Reading an antibody interface with a mycobacterial anti-anti-sigma factor

The target was the Mycobacterium anti-anti-sigma regulatory factor: MAPALTLNTDRGADGTPRVVVAGEIDLSNTAELTRALIDARAGSRAPMTVDLSAVKYIDSAGINVLFDHAEEIDRLHVIVHPLLFRVLTISGLSKIAIVESADPPLDGHGPGS

The starting binder was an antibody Fv: VH: QVQLVQSGAEVKKPGSSVKVSCKASGGNSHLPSVSWVRQAPGQGLEWMGWIFSTFGFTNYAQKFQGRVIITADESSNTAYMELNSLKSEDTAVYYCAKRGSLDDYYDNPDAARALLIWGQGTMVTVSS VL: DIVLTQTPLSLPVSLGDQASISCRSSQSLLDSNGGTYLHWYLQKPGQSPKLLIYKISNRASGVPDRFSGSGSGTDFTLKISRVEAEDLGVYFCSQRSYLPAATFGAGTKLELK

Folding the sequences together gives this model.
């Protein structure tokens, strides 16, 4: 049985806290995600990043965790897998957070431009 | 513990406007978002709208769209609610309220989504 | 906008009675995995509302077990098994499933006969 969710906390290039998430986010693991984000924030309202570039599935419970944290801090950055960008944009998260699509890997097989 | 302190009671004439302030103080006094809720005498609670002060983004209940303006001043940790074109049915206590801090609800974070921290309320009376 | 309809608006009781309060939502509050943020508040005279029940059936800290919540979808119920004097006041249902709004019911006044 593969783990449903993998969480790792480090620092982004600007020194802000970053939580890197892999797997799938649903109601079964939103409490775990919530605690990881609270721990990474360490009581500060300073900006932080949630990197979801390795997450290909998120349900409404997972999106709500992101909303909850966006209301707690000055600036939440969310990096999303390209497959999820439209879902998170439609959810309205970009009104209270900075939502960016991760760059897709380039393998050199397609035509330029 | 954070507290929300509101401006004092006001008496207004129909057709005028009122602007109520809400200042966060104590504890972590940052006020990144706040809701405004009113309660007419003997009546229920009515959510009017909300602001996310960092981006200045607002969301208003449809009933108040076009009459309510919610603003914030991040430097003073103060939010404002302005209600225009007042009518007698706008007589109410006006509250600011915010969600709970996730830090205080580590073991039960779903509870923090509720509006948990309320100002003392501001009575606005609209009479001819 | 979501509308929450409470019944009854006034509920006269004797101490020791069982009380039941209904809240109906104009649209389903069920998210994809059952996370329904339907809350109950008690407001005593001269006080702001205080959280009683969160997420349908979870008692807030310090709330006695005579309070219970139930329901799903659009129909929710708060029950008090044996009313005590400290339970008198106005009960509100509220939803936060559709953020940022915090829709409230009109309230139910629990009062002595």
């Amino acid at each position: 049985m593969a783990p449903a969710l993998t969480l790792n906390t480090d620092r982004g290039a600007d020194g802000t806290p970053r939580v890197v998430v892999a797997g799938e986010i649903d109601l079964s693991n939103t409490a775990e995600l919530t605690r990881a984000l609270i721990d990474a924030r360490a009581g500060s309202r300073a900006p932080m990043t949630v990197d979801l570039s390795a997450v290909k599935y998120i349900d409404s419970a997972g999106i709500n965790v992101l909303f909850d944290h966006a209301e707690e801090i000055d600036r939440l950055h969310v990096i999303v897998h390209p497959l999820l960008f439209r879902v998170l944009t439609i959810s309205g998260l970009s009104k209270i957070a900075i939502v960016e699509s991760a760059d897709p890997p380039l393998d050199g097989h397609g035509p330029g431009s | 513990q954070v507290q929300l302190v509101q401006s004092g009671a006001e008496v207004k004439k129909p057709g005028s406007s009122v602007k109520v302030s809400c200042k966060a103080s104590g504890g972590n006094s940052h006020l990144p978002s706040v809701s405004w809720v009113r309660q007419a005498p003997g009546q229920g609670l009515e959510w009017m709208g909300w602001i996310f002060s960092t981006f200045g983004f607002t969301n208003y209940a449809q009933k108040f769209q076009g009459r309510v303006i919610i603003t914030a001043d991040e430097s003073s940790n103060t939010a404002y609610m302005e209600l225009n074109s007042l009518k007698s049915e706008d007589t109410a206590v006006y509250y600011c309220a915010k969600r709970g801090s996730l830090d205080d609800y580590y073991d039960n974070p779903d509870a923090a989504r509720a509006l948990l921290i309320w100002g003392q309320g501001t009575m606005v009376t609209v009479s001819s | 906008d979501i509308v929450l309809t409470q019944t009854p608006l006034s509920l006269p009781v004797s101490l020791g009675d069982q009380a039941s309060i209904s809240c109906r939502s104009s649209q389903s509050l069920l998210d994809s995995n059952g996370g329904t943020y339907l809350h109950w508040y008690l407001q005593k005279p001269g006080q702001s509302p205080k959280l009683l029940i969160y997420k349908i059936s979870n008692r807030a800290s310090g709330v006695p077990d005579r309070f219970s919540g139930s329901g799903s979808g659009t129909d929710f119920t708060l029950k008090i098994s044996r009313v005590e004097a400290e339970d008198l006041g106005v009960y509100f249902c509220s939803q936060r499933s559709y953020l940022p709004a915090a829709t409230f019911g009109a309230g139910t006044k629990l009062e002595l006969k």

The site was largely helical. At its centre lay the acidic Asp68, Glu71 and Glu72, flanked by Ile38, Arg41 and Arg45, by Lys95 and Ile96, and by Ser60 and Asn64. Binder residues are marked VH or VL, unmarked residues belong to the target, and numbering is sequential along each chain. All structures and outcomes were computed rather than measured, with each verdict reflecting how a structure prediction model rated the mutant's interface. The starting design served as the current lead until a mutant surpassed it.

The first mutant was VH L102G + VH R113Y + VL D31F. VH Leu102 had nestled among Ile38, Asp68, His69 and Glu72, VH Arg113 had lain against Asn64 and formed a salt bridge with Asp68, and VL Asp31 had grazed Ser60 and Asn64. This was a far poorer predicted binder, with no reliable placement on the target. Emptying a well-surrounded position while removing a charge pair probably cost too much.

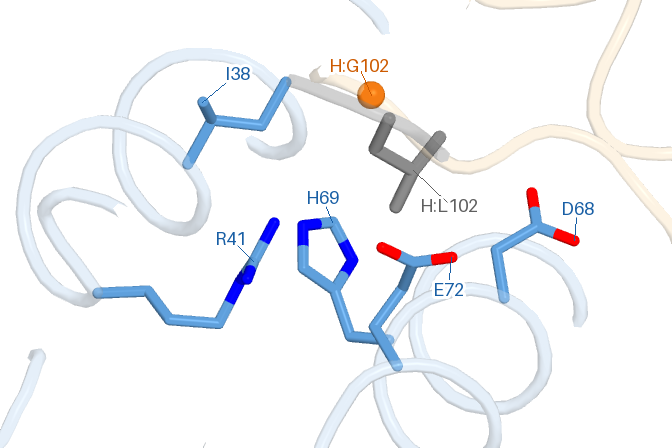
VH L102G laid onto the lead's pose near Ile38, Asp68, His69 and Glu72, with the old side chain gray, the new one orange and target residues blue. In every panel, a dashed line is a polar contact in that particular model; the text follows the consensus of the predictions, so the two can differ.

Next came VH P32R + VL S32F + VL N33L + VL A102M. VH Pro32 had rested on Glu71, the VL Ser32 backbone had hydrogen-bonded to Ser60, VL Asn33 had brushed Leu27 and Asp59, and VL Ala102 had lacked a regular partner. A much poorer predicted binder resulted. Its pose was uncertain, so crowding by the larger side chains was only a guess.

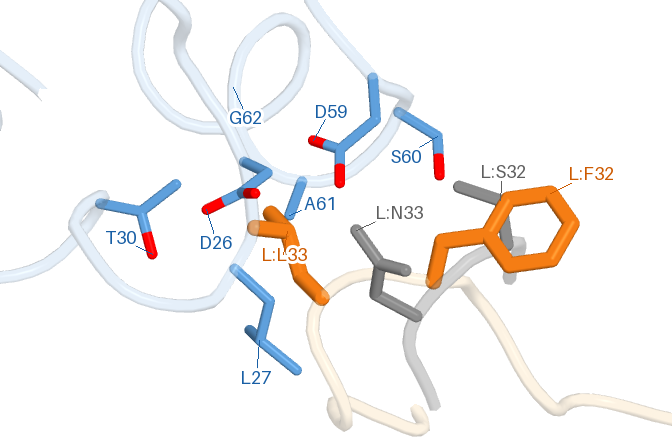
VL S32F + VL N33L laid onto the lead's pose near Leu27, Asp59 and Ser60.

VH F52W + VH F57Y + VH R113L altered the packing of VH Phe52 against Ala70, Glu71 and Ile96, that of VH Phe57 against Lys95, and the VH Arg113 bridge to Asp68. The mutant was a far poorer predicted binder and could not be positioned with confidence. Leucine cannot pair with a carboxylate, which may have contributed.

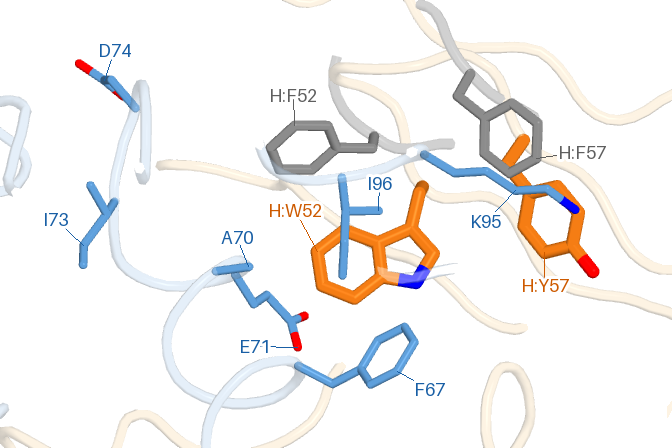
VH F52W + VH F57Y beside Ala70, Glu71, Lys95 and Ile96.

In VH P32K + VH L115A + VL G35N, the proline had touched Glu71, the leucine nothing consistently, and the glycine only the edge of Leu27. This made a poorer predicted binder. VH Lys32 kept the Glu71 contact and reached the backbone of Ile73 and Asp74, while VL Tyr98 gained Asn64 and Phe67. VH Ser33 replaced VH Trp50 in bonding to Glu71, and VL Ser32 released Ser60. These exchanges did not clearly explain the decline.

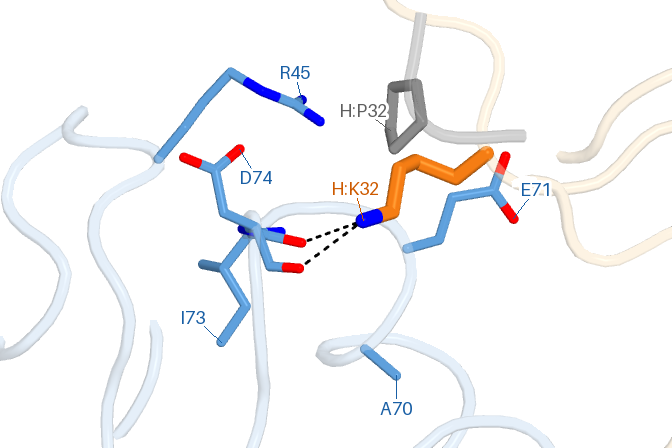
VH P32K near Glu71, Ile73 and Asp74.

VH R99K + VH S101A + VH Y106L + VH D107N fell entirely within CDR-H3. VH Arg99 had bridged to Asp68 and Glu71, and VH Ser101 had bonded to Glu72. VH Tyr106 had covered Arg35 and Ile38 while bonding to Asp39, and VH Asp107 had skimmed Arg35. The result was a much poorer predicted binder without a dependable pose. Lysine keeps arginine's charge but lacks its broad, flat hydrogen-bonding group, and with the hydroxyls also gone, the polar network probably weakened.

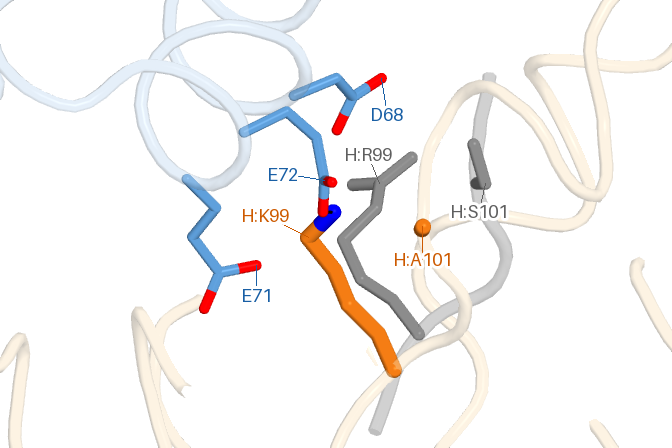
VH R99K + VH S101A facing Asp68, Glu71 and Glu72.

VH F52Y + VH F55G + VH G100E + VH Y106I followed. VH Phe52 and VH Phe55 had shared Ile96, the latter also meeting Lys95 and Ala97, while VH Gly100 had grazed Glu72 and VH Tyr106 had lain over Ile38. This too was a far poorer predicted binder, and its contacts could not be trusted. Lost aromatic packing and an acid placed near Glu72 were both plausible causes.

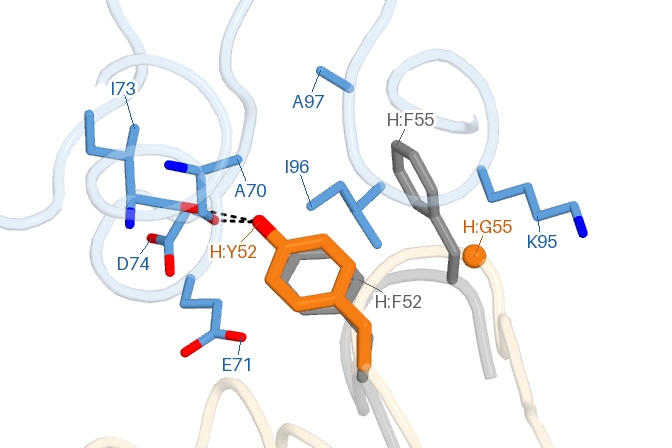
VH F52Y + VH F55G near Ala70, Lys95, Ile96 and Ala97.

VH F57I + VH S101A + VH R113Y replaced partners of Lys95, Glu72 and Asp68, respectively. It came out a much poorer predicted binder, with no settled orientation. The likeliest cost was the loss of polar groups facing the acidic centre.

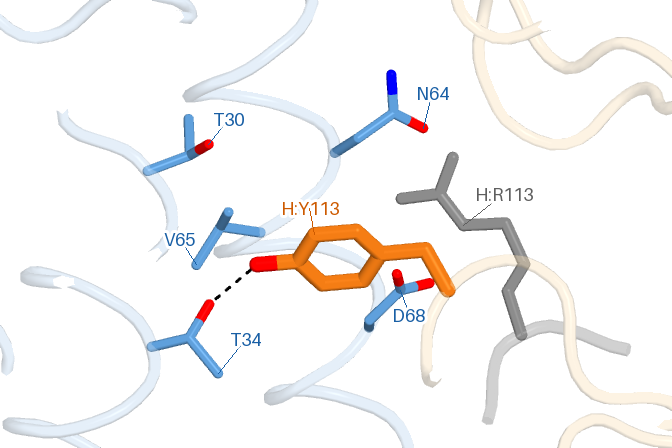
VH R113Y beside Asn64, Val65 and Asp68.

With VH S33G + VH L102E + VH R113D, the serine had lightly touched Glu71, while the leucine and arginine had both met Asp68. The mutant was a far poorer predicted binder. No credible pose emerged, but repulsion was a natural inference, since new carboxylates were introduced opposite an already negative surface.

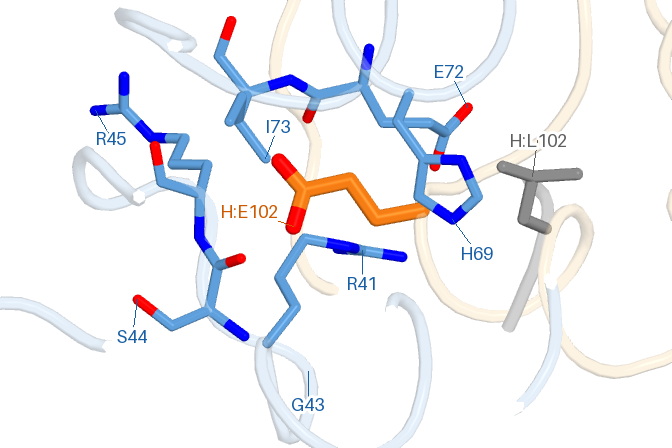
VH L102E laid onto the lead's pose near Arg41, His69 and Glu72.

VH F57L + VH L102M + VL S32E + VL N33S changed the ring on Lys95, the leucine between Ile38 and the acidic helix, and loop residues beside Ser60 and Asp59. It was a poorer predicted binder than the current lead. VH Leu57 still met Lys95, and VL Ser33 took over the backbone bond to Ser60. VH Met102 gained a backbone bond to Glu72 but lost Ile38 and His69, suggesting that methionine fitted this niche less well.

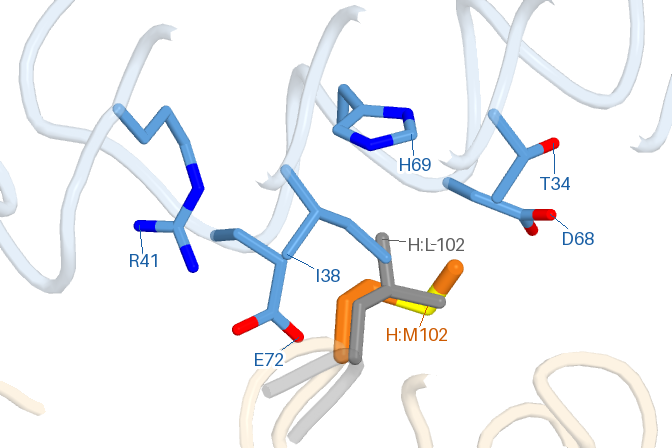
VH L102M among Ile38, Asp68, His69 and Glu72.

In VH R99K + VH Y106V + VL S32F, the arginine had paired with Asp68 and Glu71, the tyrosine had met Arg35, Ile38 and Asp39, and the serine had bonded to Ser60. A far poorer predicted binder emerged, its placement unresolved. Each position had figured in an earlier steep decline, so none could be singled out.

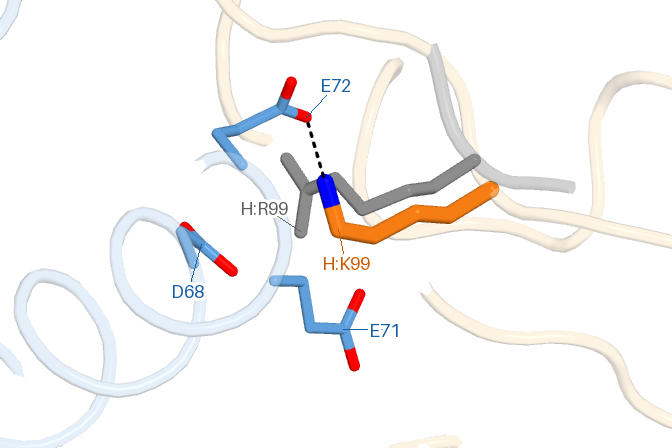
VH R99K opposite Asp68, Glu71 and Glu72.

VH F52L + VH F55W + VH F57Q exchanged the CDR-H2 phenylalanines that had gathered around Lys95 and Ile96. As a predicted binder it was about equal to the current lead, which was retained. VH Leu52 lost Ala70, VH Trp55 added Ile98 and a bond to the Ile96 backbone, and VH Gln57 touched Lys95 and Ile96. VH Glu74 also paired with Arg45. Gains and losses apparently balanced.

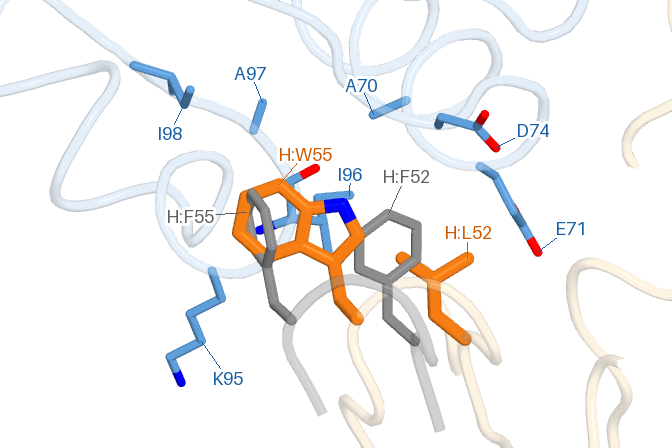
VH F52L + VH F55W near Ala70, Ile96, Ala97 and Ile98.

Then came VH W50I + VH P109S + VL N33H + VL Y37H. VH Trp50 had bonded to Glu71 and VH Pro109 had rested on Thr34, while VL Asn33 and VL Tyr37 had brushed Asp59 and Asn64, respectively. The combination was a poorer predicted binder. VL His33 made backbone bonds to Ser60 and Asn64, but the other new residues scarcely reached the target, and that looser fit may have outweighed the gain.

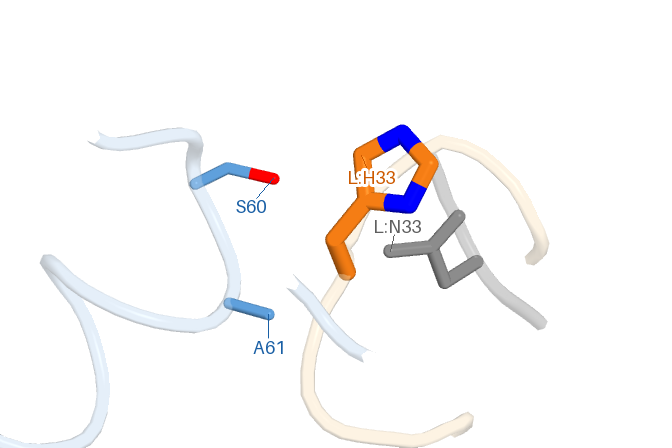
VL N33H near Ser60 and Ala61, with the old binder laid onto the new pose.

In VH T54S + VH L102Q + VL S32T + VL P100Q, the threonine had grazed Asp74, the leucine had filled the niche by Ile38 and His69, the serine had bonded to Ser60, and the proline had no lasting contact. This was a better predicted binder and became the current lead. VH Gln102 stayed against Ile38 and Glu72, hydrogen-bonded to His69, and bonded through its backbone to Glu72. VL Arg96 gained a salt bridge with Glu71 and VL Tyr98 met Phe67, although VH Arg99 lost its bridge to Asp68. Glutamine, polar but uncharged, plausibly suited a niche that was only partly hydrophobic, though its effect was not isolated.

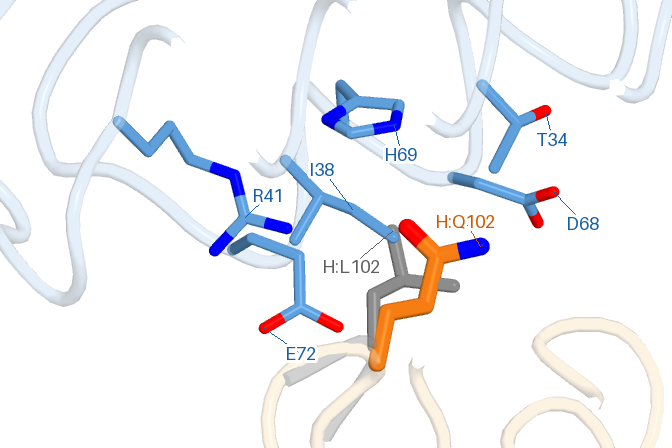
VH L102Q among Ile38, Arg41, His69 and Glu72.

VH P32K + VH A111E + VL L99M was built on that lead, in which VH Pro32 touched Glu71, VH Ala111 had no stable partner, and VL Leu99 lay against Phe67 and Gly92. It proved a better predicted binder, and all its changes were carried forward. VL Met99 contacted Phe67 and Ile96, VH Lys32 bonded to the backbone of Ile73 and Asp74 despite nearby Arg45, and VH Arg99 shifted its charge pairing to Asp68. Because VH P32K had made the same bonds in a poorer mutant, the gain presumably depended on the accompanying changes or the new background.

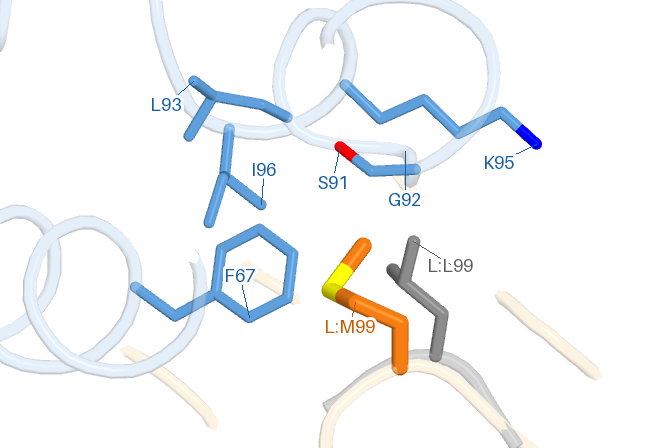
VL L99M beside Phe67, Gly92 and Ile96.

VH W50Y + VH F57Y + VH D103E + VL Y98H came next. VH Trp50 had skimmed Ile96, VH Phe57 had met Lys95, VH Asp103 had paired with Arg41, and VL Tyr98 had leaned on Phe67 while bonding to Glu71. The mutant was a poorer predicted binder. The Lys95, Arg41 and Phe67 contacts survived, VH Tyr50 bonded to Glu71, and VL His98 bonded to Asn64, leaving no evident explanation.

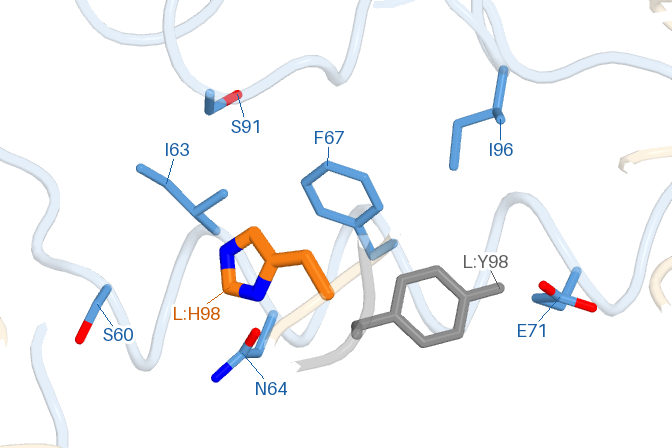
VL Y98H near Asn64, Phe67 and Glu71.

VH F52W + VH D103S + VH Y106N changed the ring on Ala70, Glu71 and Ile96, the acid paired with Arg41, and the tyrosine over Arg35 and Ile38. A poorer predicted binder resulted. VH Trp52 kept the same partners, whereas VH Ser103 and VH Asn106 made only glancing contact. The lost salt bridge and tyrosine packing were therefore the likelier causes.

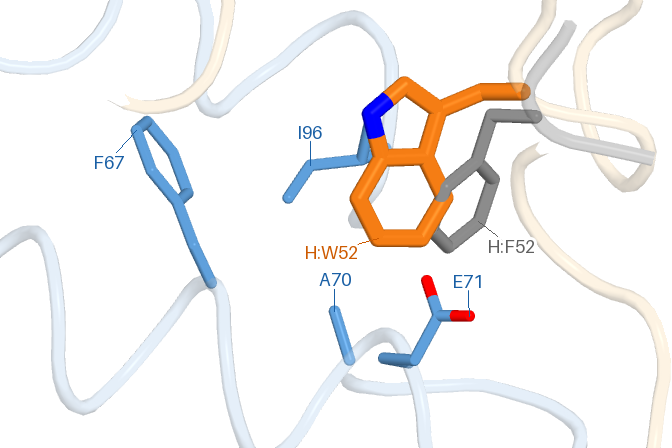
VH F52W beside Ala70, Glu71 and Ile96.

In VH S29A + VH S54T + VH F57S, VH Ser29 had lacked a steady contact, VH Ser54 had brushed Asp74, and VH Phe57 had rested on Lys95. This mutant, which restored the original VH Thr54, was a better predicted binder and became the current lead. VH Ser57 bonded to the Lys95 backbone, the VH Thr58 backbone also bonded to Lys95, and VH Trp50 settled against Lys95 and Ile96, though VH Phe55 left Lys95. A small polar residue may have let the loop sit more snugly, and an unfavorable approach of VH Glu74 to Asp74 also disappeared.

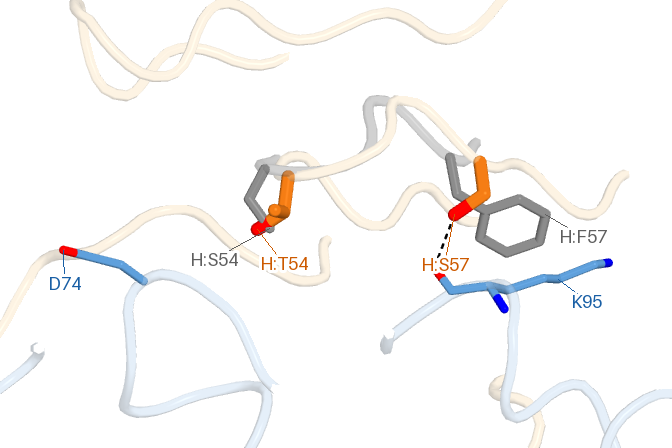
VH S54T + VH F57S near Asp74 and Lys95.

That mutant was the best overall, a far better predicted binder than the start, with a confidently modelled interface. It carried VH S29A + VH P32K + VH F57S + VH L102Q + VH A111E + VL S32T + VL L99M + VL P100Q.

Its sequence was: VH: QVQLVQSGAEVKKPGSSVKVSCKASGGNAHLKSVSWVRQAPGQGLEWMGWIFSTFGSTNYAQKFQGRVIITADESSNTAYMELNSLKSEDTAVYYCAKRGSQDDYYDNPDEARALLIWGQGTMVTVSS VL: DIVLTQTPLSLPVSLGDQASISCRSSQSLLDTNGGTYLHWYLQKPGQSPKLLIYKISNRASGVPDRFSGSGSGTDFTLKISRVEAEDLGVYFCSQRSYMQAATFGAGTKLELK

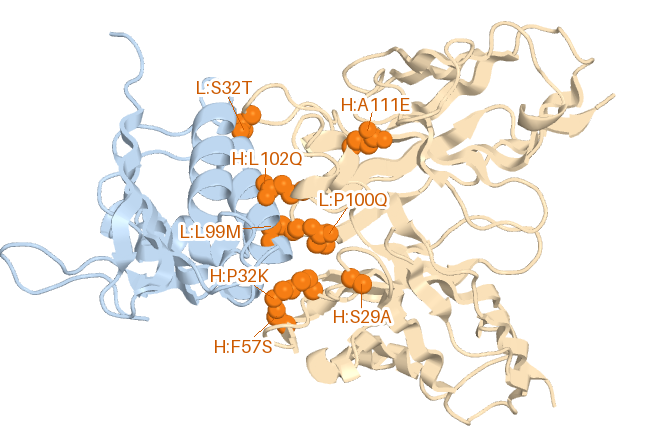
The final complex, with the target pale blue, the binder pale orange and side chains that differ from the start as orange spheres.

Since changes always came in groups, the lessons for single positions remained inferences. At the acidic centre, the predictions favored positive charges and hydrogen-bond donors: VH Arg99 and VH Arg113 at Asp68, VH Lys98 and VH Ser33 at Glu71, and VH Ser101 at Glu72. Alongside, they favored neutral, polar VH Gln102, an acid at VH position 103 for Arg41, and the ring of VH Tyr106 over Ile38. The hydrophobic surface around Phe67 and Ile96 suited large aromatic or nonpolar side chains, supplied by VH Trp50, VH Phe52, VH Phe55, VL Tyr98 and VL Met99, with the small hydroxyl-bearing VH Ser57 at the Lys95 backbone.

The predictions argued against replacing VH Arg99 or VH Arg113, giving up VH Tyr106, cutting VH positions 55 or 102 down to glycine, putting phenylalanine at VL position 32, and adding acids directly opposite Asp68 and Glu72.